The target is an HNH endonuclease from Thermaceae.

Target sequence: MSWREVLVIHKTLRGIGWESLLVDRGESGYRNEFLPDGRIVYPGEGLRGNQQPTGGNRILLEAYADKRPMRVFAREGPNRWCDLGKYRVEKVQYSWLPPERRYIYRFTLTPELSTDYESKLWL

Starting binder: MTNREELEKLAAQLQEVDRVPVRLYDDDGPSVAYRSGYSGFREYYETEEELIEELRFNLAVARAA

Modelled complex:
């Protein structure tokens, strides 16, 4: 997907939208971490001071509380995006970040796989 | 109005609508960077005219949302 195609769905320049997220696979100094088991550790919004439960952080906190799925778009490179499908916010941590000497959110995202789709593997 | 002046105007309008830093670069061709906390990325274009049209599209989507 191009950035234009992602933006039509995501509807904001912010990393955290109402029902979707933007992640980067490592080009831009992004702090999101792809775990070997397919989960993603997504850092919260806020570049200065302790992060607050507002804006995008509130969206993810509410998605956690409501078990609302979030669509994840991953940037693979310039104008090259991948739709990773739906994730749920499985865990929220608010913890000290030693290099920056402040508290940040860490949201653990896990794939929300439909067993019906997977059980219907194209035979 | 020059392409650079139009780009700066569009970047400012985008920042106002989405409350996201928007930065323009040309060190490796026309490009724009968006940053939201630790989230951020930079998209590249062949010409300033192409980037202008893209920023206009981004702004139209942001205003419609």
């Amino acid at each position: 997907m191009s950035w234009r195609e992602v933006l039509v769905i995501h509807k904001t320049l912010r990393g955290i939208g109402w029902e979707s997220l933007l992640v980067d696979r490592g080009e831009s100094g992004y702090r999101n971490e792809f775990l070997p088991d397919g989960r993603i550790v997504y850092p919260g919004e806020g570049l200065r001071g302790n992060q607050q439960p507002t804006g995008g952080n509130r969206i993810l906190l509410e998605a956690y509380a409501d078990k609302r799925p979030m669509r994840v778009f991953a940037r693979e490179g310039p104008n090259r995006w991948c739709d990773l499908g739906k994730y749920r916010v499985e865990k929220v941590q608010y913890s000290w970040l030693p290099p920056e000497r402040r508290y940040i959110y860490r949201f653990t995202l896990t794939p929300e796989l439909s067993t019906d789709y997977e059980s219907k593997l194209w035979l | 109005m020059t392409n650079r002046e139009e780009l700066e105007k569009l970047a400012a309008q985008l920042q106002e609508v989405d409350r996201v830093p928007v930065r323009l670069y040309d060190d490796d061709g026309p490009s724009v960077a968006y940053r939201s906390g630790y989230s951020g990325f930079r998209e590249y274009y062949e010409t300033e005219e192409e980037l202008i049209e893209e920023l206009r599209f981004n702004l139209a989507v942001a205003r419609a949302a």

All structures and binding effects here are computed, not measured, and may be mistaken.

## Trial 1: position 39

Problem: Would the binder be predicted to bind better or worse after changing its serine 39 to asparagine?

Solution: Better. Ser39, in a loop, touches the target's Tyr30 and hydrogen-bonds to Tyr42. Asparagine keeps that bond, rests against Tyr42 and also bonds to the target's Asn32, while the binder's Tyr38 takes over the Tyr30 contact. The longer amide probably bridges polar partners that serine cannot span. This becomes the working design.

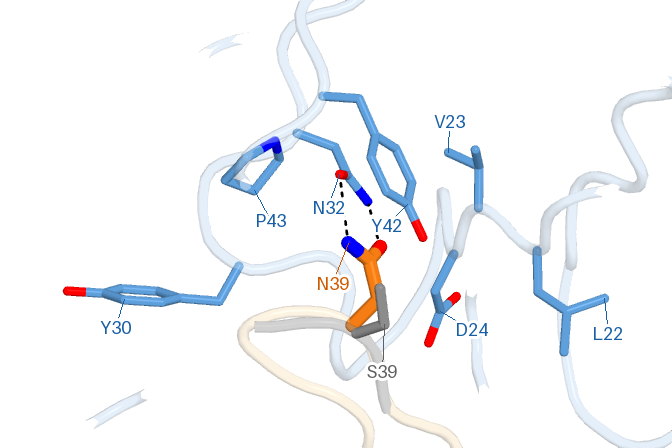
Serine 39 to asparagine near the target's Tyr30, Asn32 and Tyr42, with the old side chain gray, the new one orange and target residues blue. These views use one predicted model apiece and draw its polar contacts as dashes; the text counts only contacts that most of the models share.

## Trial 2: position 54

Problem: Going by the prediction, is changing the binder's glutamate 54 to glutamine something I'd regret ordering?

Solution: Probably; predicted binding gets far worse. Glu54, in the second helix, forms a salt bridge with the target's Arg4, which neutral glutamine cannot do. The variant has no reliable pose, so there are no new contacts to show whether lost charge is the cause. The working design stays.

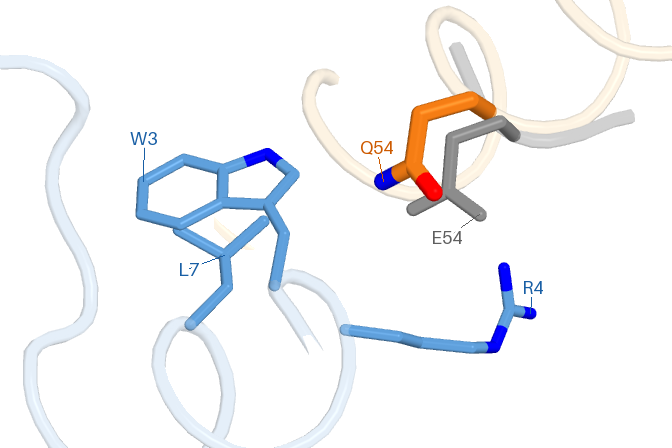
Glutamate 54 to glutamine near the target's Trp3, Arg4 and Leu7.

## Trial 3: position 14

Problem: Could you tell me whether changing the binder's leucine 14 to valine improves its predicted affinity?

Solution: No, predicted affinity drops. Both side chains touch the target's Leu13 from the first helix, but hydrogen bonds vanish elsewhere, including those from the binder's Asp18 to the target's Arg14 and the binder's Asn58 to the target's Trp3. The smaller valine may let the binder settle differently. Leucine stays.

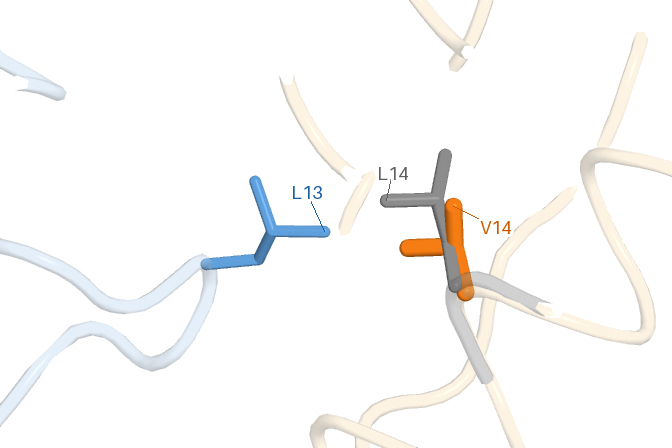
Leucine 14 to valine beside the target's Leu13.

## Trial 4: position 54

Problem: Does changing the binder's glutamate 54 to methionine make a better or a worse binder in the model?

Solution: Neither; it stays comparable. Methionine gives up the salt bridge and lies against the target's Arg4 instead, perhaps compensating through nonpolar contact with arginine's long stem. Lost charge alone therefore cannot explain the glutamine result. The working design keeps glutamate.

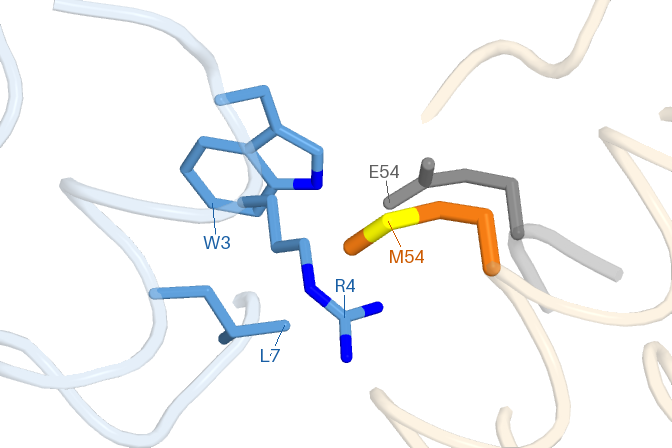
Glutamate 54 to methionine near the target's Trp3, Arg4 and Leu7.

## Trial 5: positions 18 and 19

Problem: Explain what changing the binder's aspartate 18 to asparagine and arginine 19 to lysine does to predicted binding.

Solution: It impairs it. Asn18, in the first helix, preserves aspartate's hydrogen bonds to the target's Thr12 and Leu13 backbone. However, positions 18 and 19 both lose their backbone bonds to the target's Arg14, which Lys19 only grazes. Releasing Arg14 may be the cost, though neither substitution can be singled out. Both are dropped.

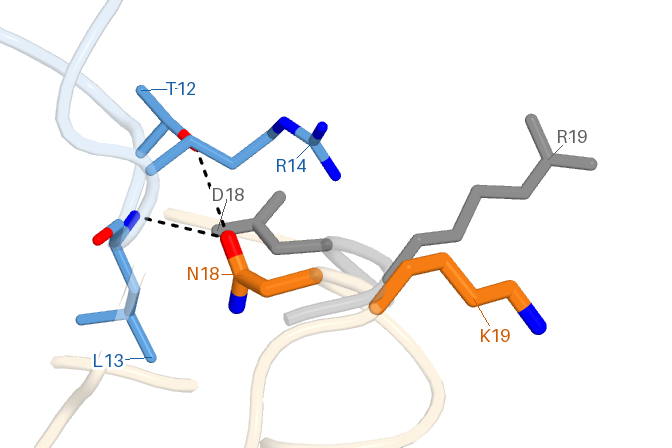
Aspartate 18 to asparagine and arginine 19 to lysine beside the target's Thr12, Leu13 and Arg14.

## Trial 6: positions 14 and 61

Problem: If the binder's leucine 14 were changed to aspartate and valine 61 to tyrosine, would it be expected to lose grip?

Solution: Yes, its predicted grip loosens greatly. Leu14 and Val61 meet the target's Leu13 and Leu7 respectively, whereas the variant finds no dependable pose. A charge against a greasy surface or a bulky ring in valine's place could each be responsible. Neither is kept.

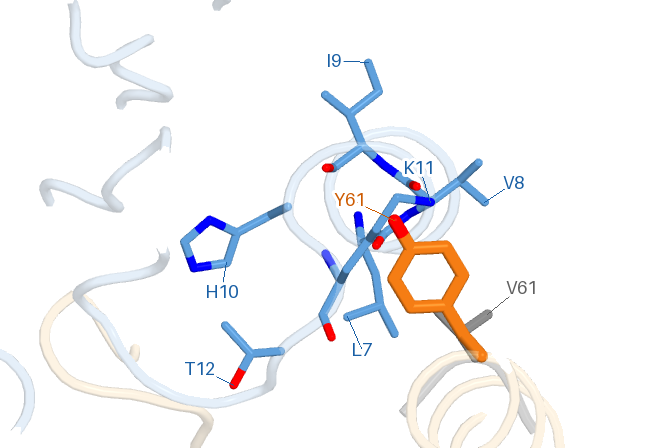
Valine 61 to tyrosine near the target's Leu7, Val8 and Lys11, with the variant laid onto the earlier design's pose.

## Trial 7: positions 41 and 54

Problem: Would predicted binding be better or worse after changing the binder's phenylalanine 41 to methionine and glutamate 54 to arginine?

Solution: Far worse, apparently. Phe41, on the third strand, nestles among the target's Trp3, Leu22, Arg75 and Trp81, and Glu54 pairs with Arg4. The variant cannot be placed with confidence. Methionine lacks the flat ring and arginine may repel Arg4, but their effects cannot be separated. Both are discarded.

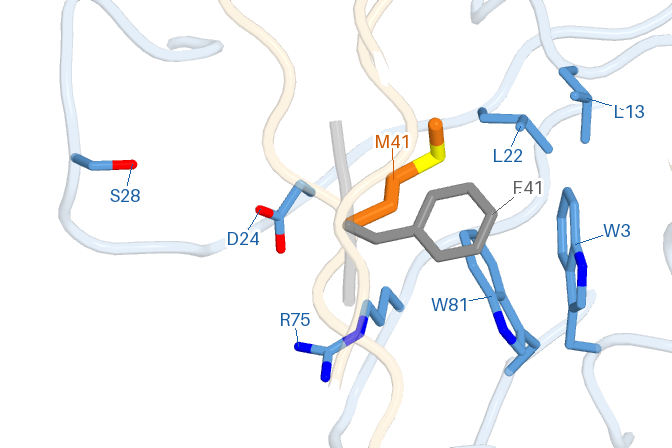
Phenylalanine 41 to methionine among the target's Trp3, Leu22, Arg75 and Trp81.

## Trial 8: positions 28 and 53

Problem: Would I expect to regret ordering the binder with aspartate 28 changed to arginine and glutamate 53 to aspartate?

Solution: No, the pair improves predicted binding. Loop position 28 has no lasting target contact before or after, and position 53, in the second helix, only brushes the target's Arg4 either way. The contacts do not explain the gain. Both substitutions join the working design.

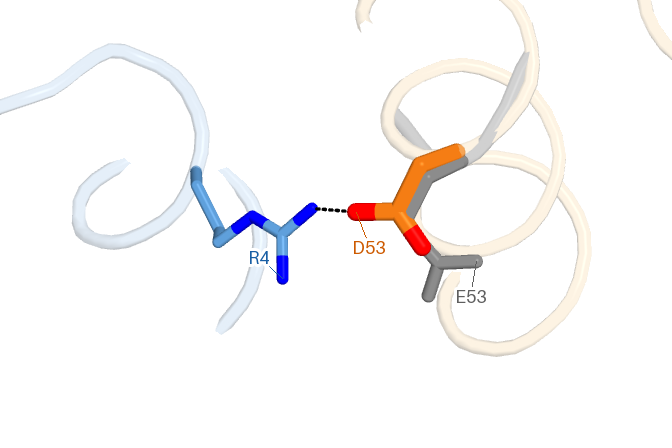
Glutamate 53 to aspartate near the target's Arg4.

## Trial 9: position 39

Problem: I'd be obliged if you could tell me whether changing the binder's asparagine 39 back to serine improves predicted affinity.

Solution: No, predicted affinity falls. Serine loses the hydrogen bonds to the target's Asn32 and Tyr42 and only skims Leu22 and Tyr42. This agrees with the first trial and again suggests that the amide's reach matters. Asn39 stays.

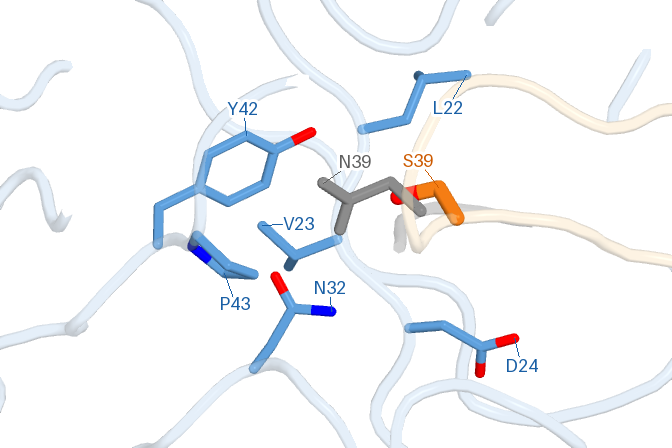
Asparagine 39 to serine near the target's Leu22, Asn32 and Tyr42.

## Trial 10: position 58

Problem: Could I trouble you to assess whether changing the binder's asparagine 58 to tyrosine makes a better or a worse predicted binder?

Solution: A far worse one. Tyrosine retains asparagine's hydrogen bond to the target's Trp3 and contact with Leu7, and also leans on Trp3. Farther along, though, the binder's Val61 and Ala65 leave the target's Leu7 and Lys11. The ring may prop the second helix away from the surface. Asn58 stays.

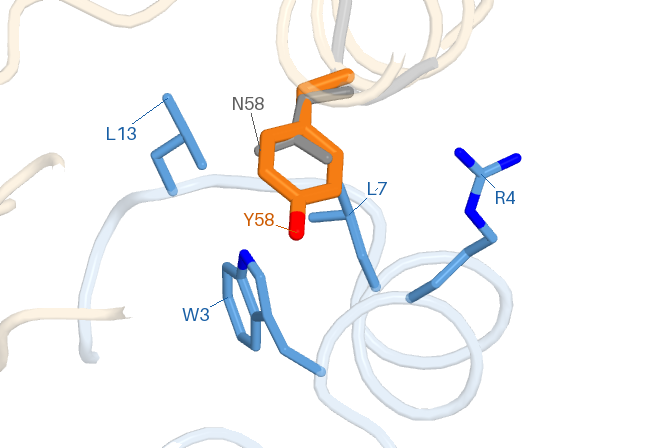
Asparagine 58 to tyrosine near the target's Trp3, Leu7 and Leu13.

## Trial 11: position 14

Problem: Explain what changing the binder's leucine 14 to proline does to modelled binding.

Solution: It impairs it severely. Position 14 loses its contact with the target's Leu13, and the binder's Asp18 loses its hydrogen bonds to the target's Thr12 and Leu13. Proline cannot donate a backbone hydrogen bond, so it probably distorts the helix carrying both binder residues. The working design is unchanged.

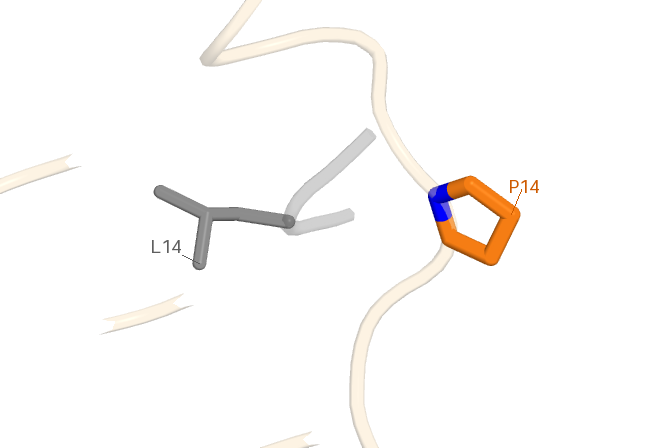
Leucine 14 to proline, with the old binder laid onto the new pose and no target residue close enough to draw.

## Trial 12: position 38

Problem: If the binder's tyrosine 38 were changed to leucine, would it be predicted to lose grip?

Solution: No, its predicted grip tightens. Tyr38 hydrogen-bonds to the target's Glu100 and Arg102. Leucine gives up those bonds but stays against the target's Arg31 and Pro43, reaches Ile104 and forms a backbone-to-backbone bond with Arg31. A smaller nonpolar side chain seems to seat this loop better. Leu38 enters the working design.

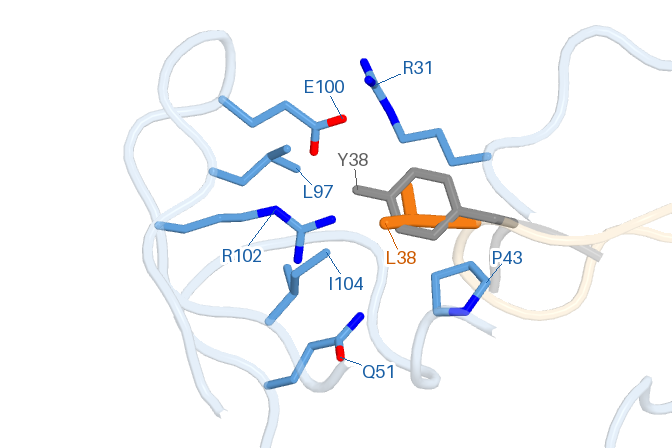
Tyrosine 38 to leucine among the target's Arg31, Pro43, Glu100, Arg102 and Ile104.

## Trial 13: positions 14 and 57

Problem: Would the binder be expected to bind better or worse after changing its leucine 14 to valine and phenylalanine 57 to tyrosine?

Solution: Far worse. Val14 still meets the target's Leu13, while the ring at 57 keeps the target's Arg4 but trades Val8 for Leu7. Tyrosine's hydroxyl may suit this nonpolar patch poorly. However, valine alone was unfavorable in an earlier design, so tyrosine's share is uncertain. Neither is kept.

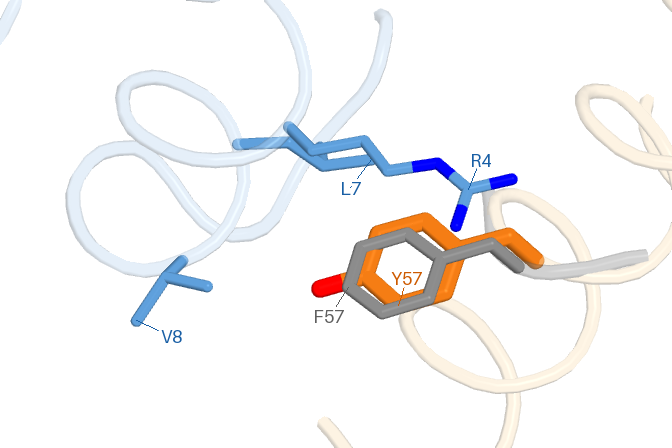
Phenylalanine 57 to tyrosine near the target's Arg4, Leu7 and Val8.

## Trial 14: positions 34 and 37

Problem: On predicted binding, would I regret ordering the binder with tyrosine 34 changed to methionine and glycine 37 to leucine?

Solution: Probably; it gets much worse. Met34, on the second strand, keeps tyrosine's contacts with the target's Trp3 and Leu13. Leu37 presses on the target's Leu47, which glycine only grazes, but the binder's Arg35, Ser36 and Leu38 lose interactions with the target's Leu47, Glu45 and Arg31 respectively. The loop may need glycine's small size or flexibility, though neither substitution is tested alone. Both are dropped.

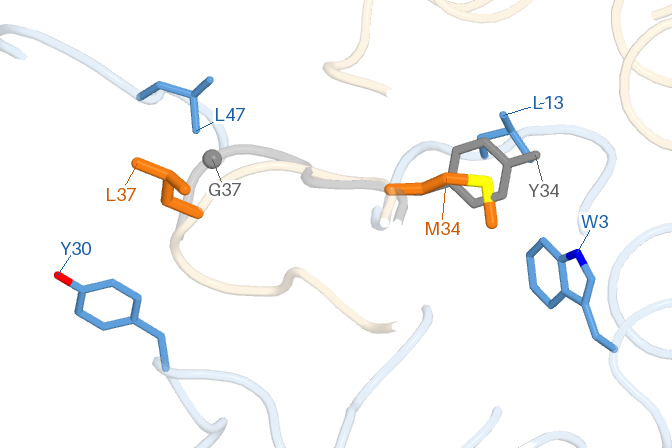
Glycine 37 to leucine and tyrosine 34 to methionine near the target's Trp3, Leu13 and Leu47, with the old binder laid onto the new pose.

## Trial 15: positions 21 and 62

Problem: Could you tell me whether changing the binder's proline 21 to leucine and alanine 62 to valine improves computed affinity?

Solution: Yes, computed affinity improves. Position 21, on the first strand, scarcely reaches the target's Leu47 either way. Val62, in the second helix, keeps alanine's contact with the target's Leu13 and adds Thr12. The binder's Ser36 also trades its bond to the target's Glu45 for a backbone bond with Gly46. Fuller packing may help, but the credit belongs to the pair. Both enter the working design.

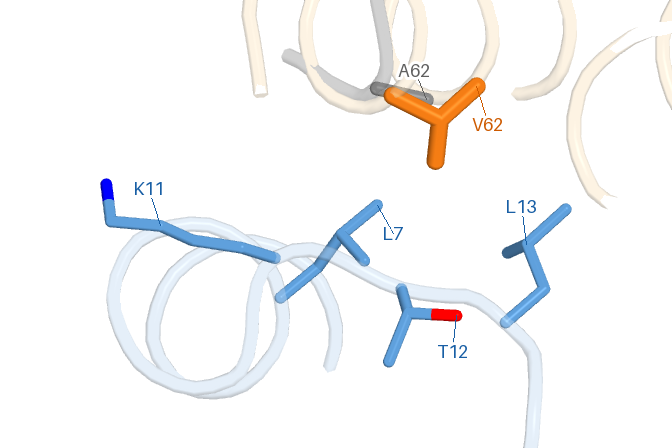
Alanine 62 to valine beside the target's Thr12 and Leu13.

## Trial 16: position 14

Problem: Does changing the binder's leucine 14 to isoleucine make a better or a worse predicted binder?

Solution: Neither; it stays comparable. Isoleucine makes only faint contact with the target's Leu13, whereas valine kept that contact and fared worse. Leucine-like bulk may therefore matter more than this particular contact. The working design keeps Leu14.

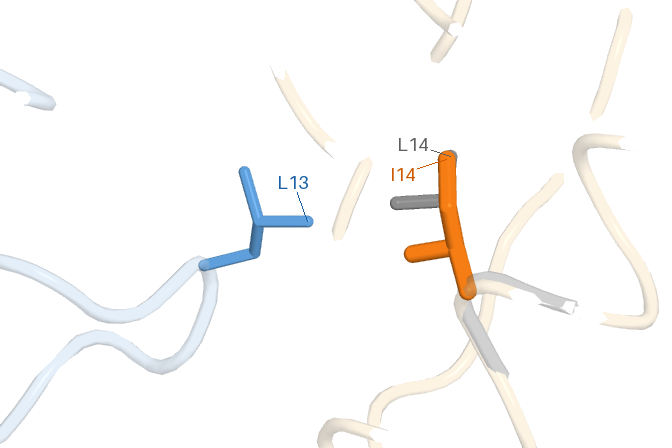
Leucine 14 to isoleucine beside the target's Leu13.

## Trial 17: position 39

Problem: Explain what changing the binder's asparagine 39 to tryptophan does to predicted binding.

Solution: It weakens it. Tryptophan still hydrogen-bonds to the target's Asn32 and spreads across a wider surface, including Gly15, Leu22 and Asp24. Yet asparagine's bond to the target's Pro43 backbone disappears, as do the backbone bonds from the binder's Ser36 and Leu38 to the target's Gly46 and Arg31. The large ring probably displaces the loop. Asn39 stays.

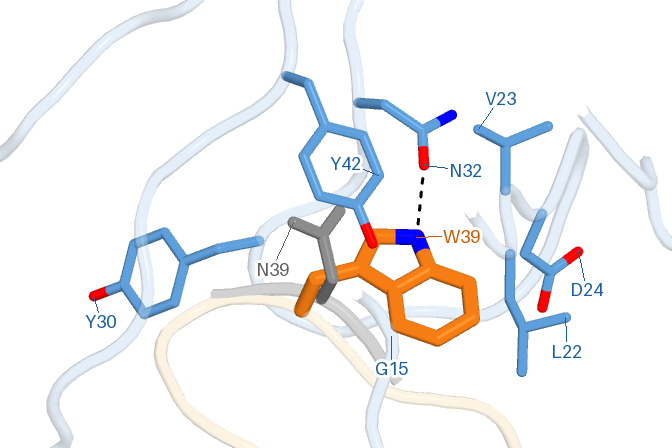
Asparagine 39 to tryptophan among the target's Gly15, Leu22, Asp24, Asn32 and Tyr42.

## What this target wants

The best design is the working design from trial 15, which carries Leu21, Arg28, Leu38, Asn39, Asp53 and Val62. It is predicted to bind far better than the start, with a confidently modelled interface.

Final binder: MTNREELEKLAAQLQEVDRVLVRLYDDRGPSVAYRSGLNGFREYYETEEELIDELRFNLAVVRAA

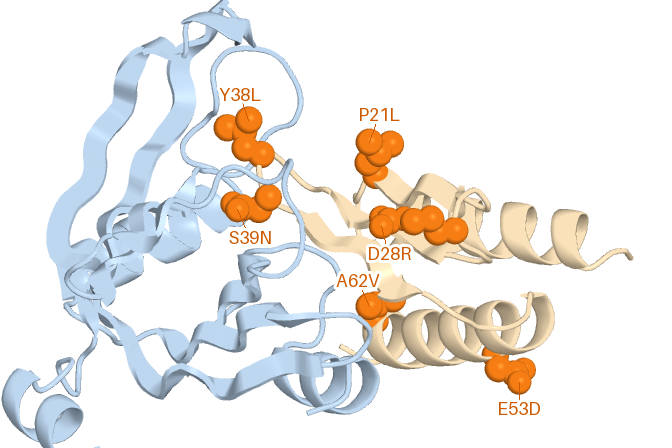
The whole final complex, with the target pale blue, the binder pale orange and side chains that differ from the start as orange spheres.

In the binder's central loop, the predictions favor moderate side chains that leave the backbone free to bond: leucine at 38 against the target's Pro43, Leu97 and Ile104, and asparagine at 39 bonding to Asn32 and the Pro43 backbone. On the adjoining strand, the binder's Phe41 sits among the target's Trp3, Leu22 and Trp81, and Glu43 pairs with the target's Arg75, though neither is tested alone.

Around the target's Thr12, Leu13 and Arg14, the predictions favor leucine or isoleucine at binder position 14 and keeping Asp18 and Arg19. Along the target's Trp3, Arg4, Leu7 and Val8, they favor glutamate or methionine at binder position 54, a compact asparagine at 58, and the nonpolar Phe57 and Val61. Val62 with Leu21, and Arg28 with Asp53, are favored only as pairs.

The predictions argue against valine or proline at binder position 14, tyrosine at 38 or 58, serine or tryptophan at 39, and glutamine at 54. More tentatively, they favor leaving Gly37 unchanged. Above all, they favor avoiding bulk that gains contacts for one residue while costing its neighbors theirs.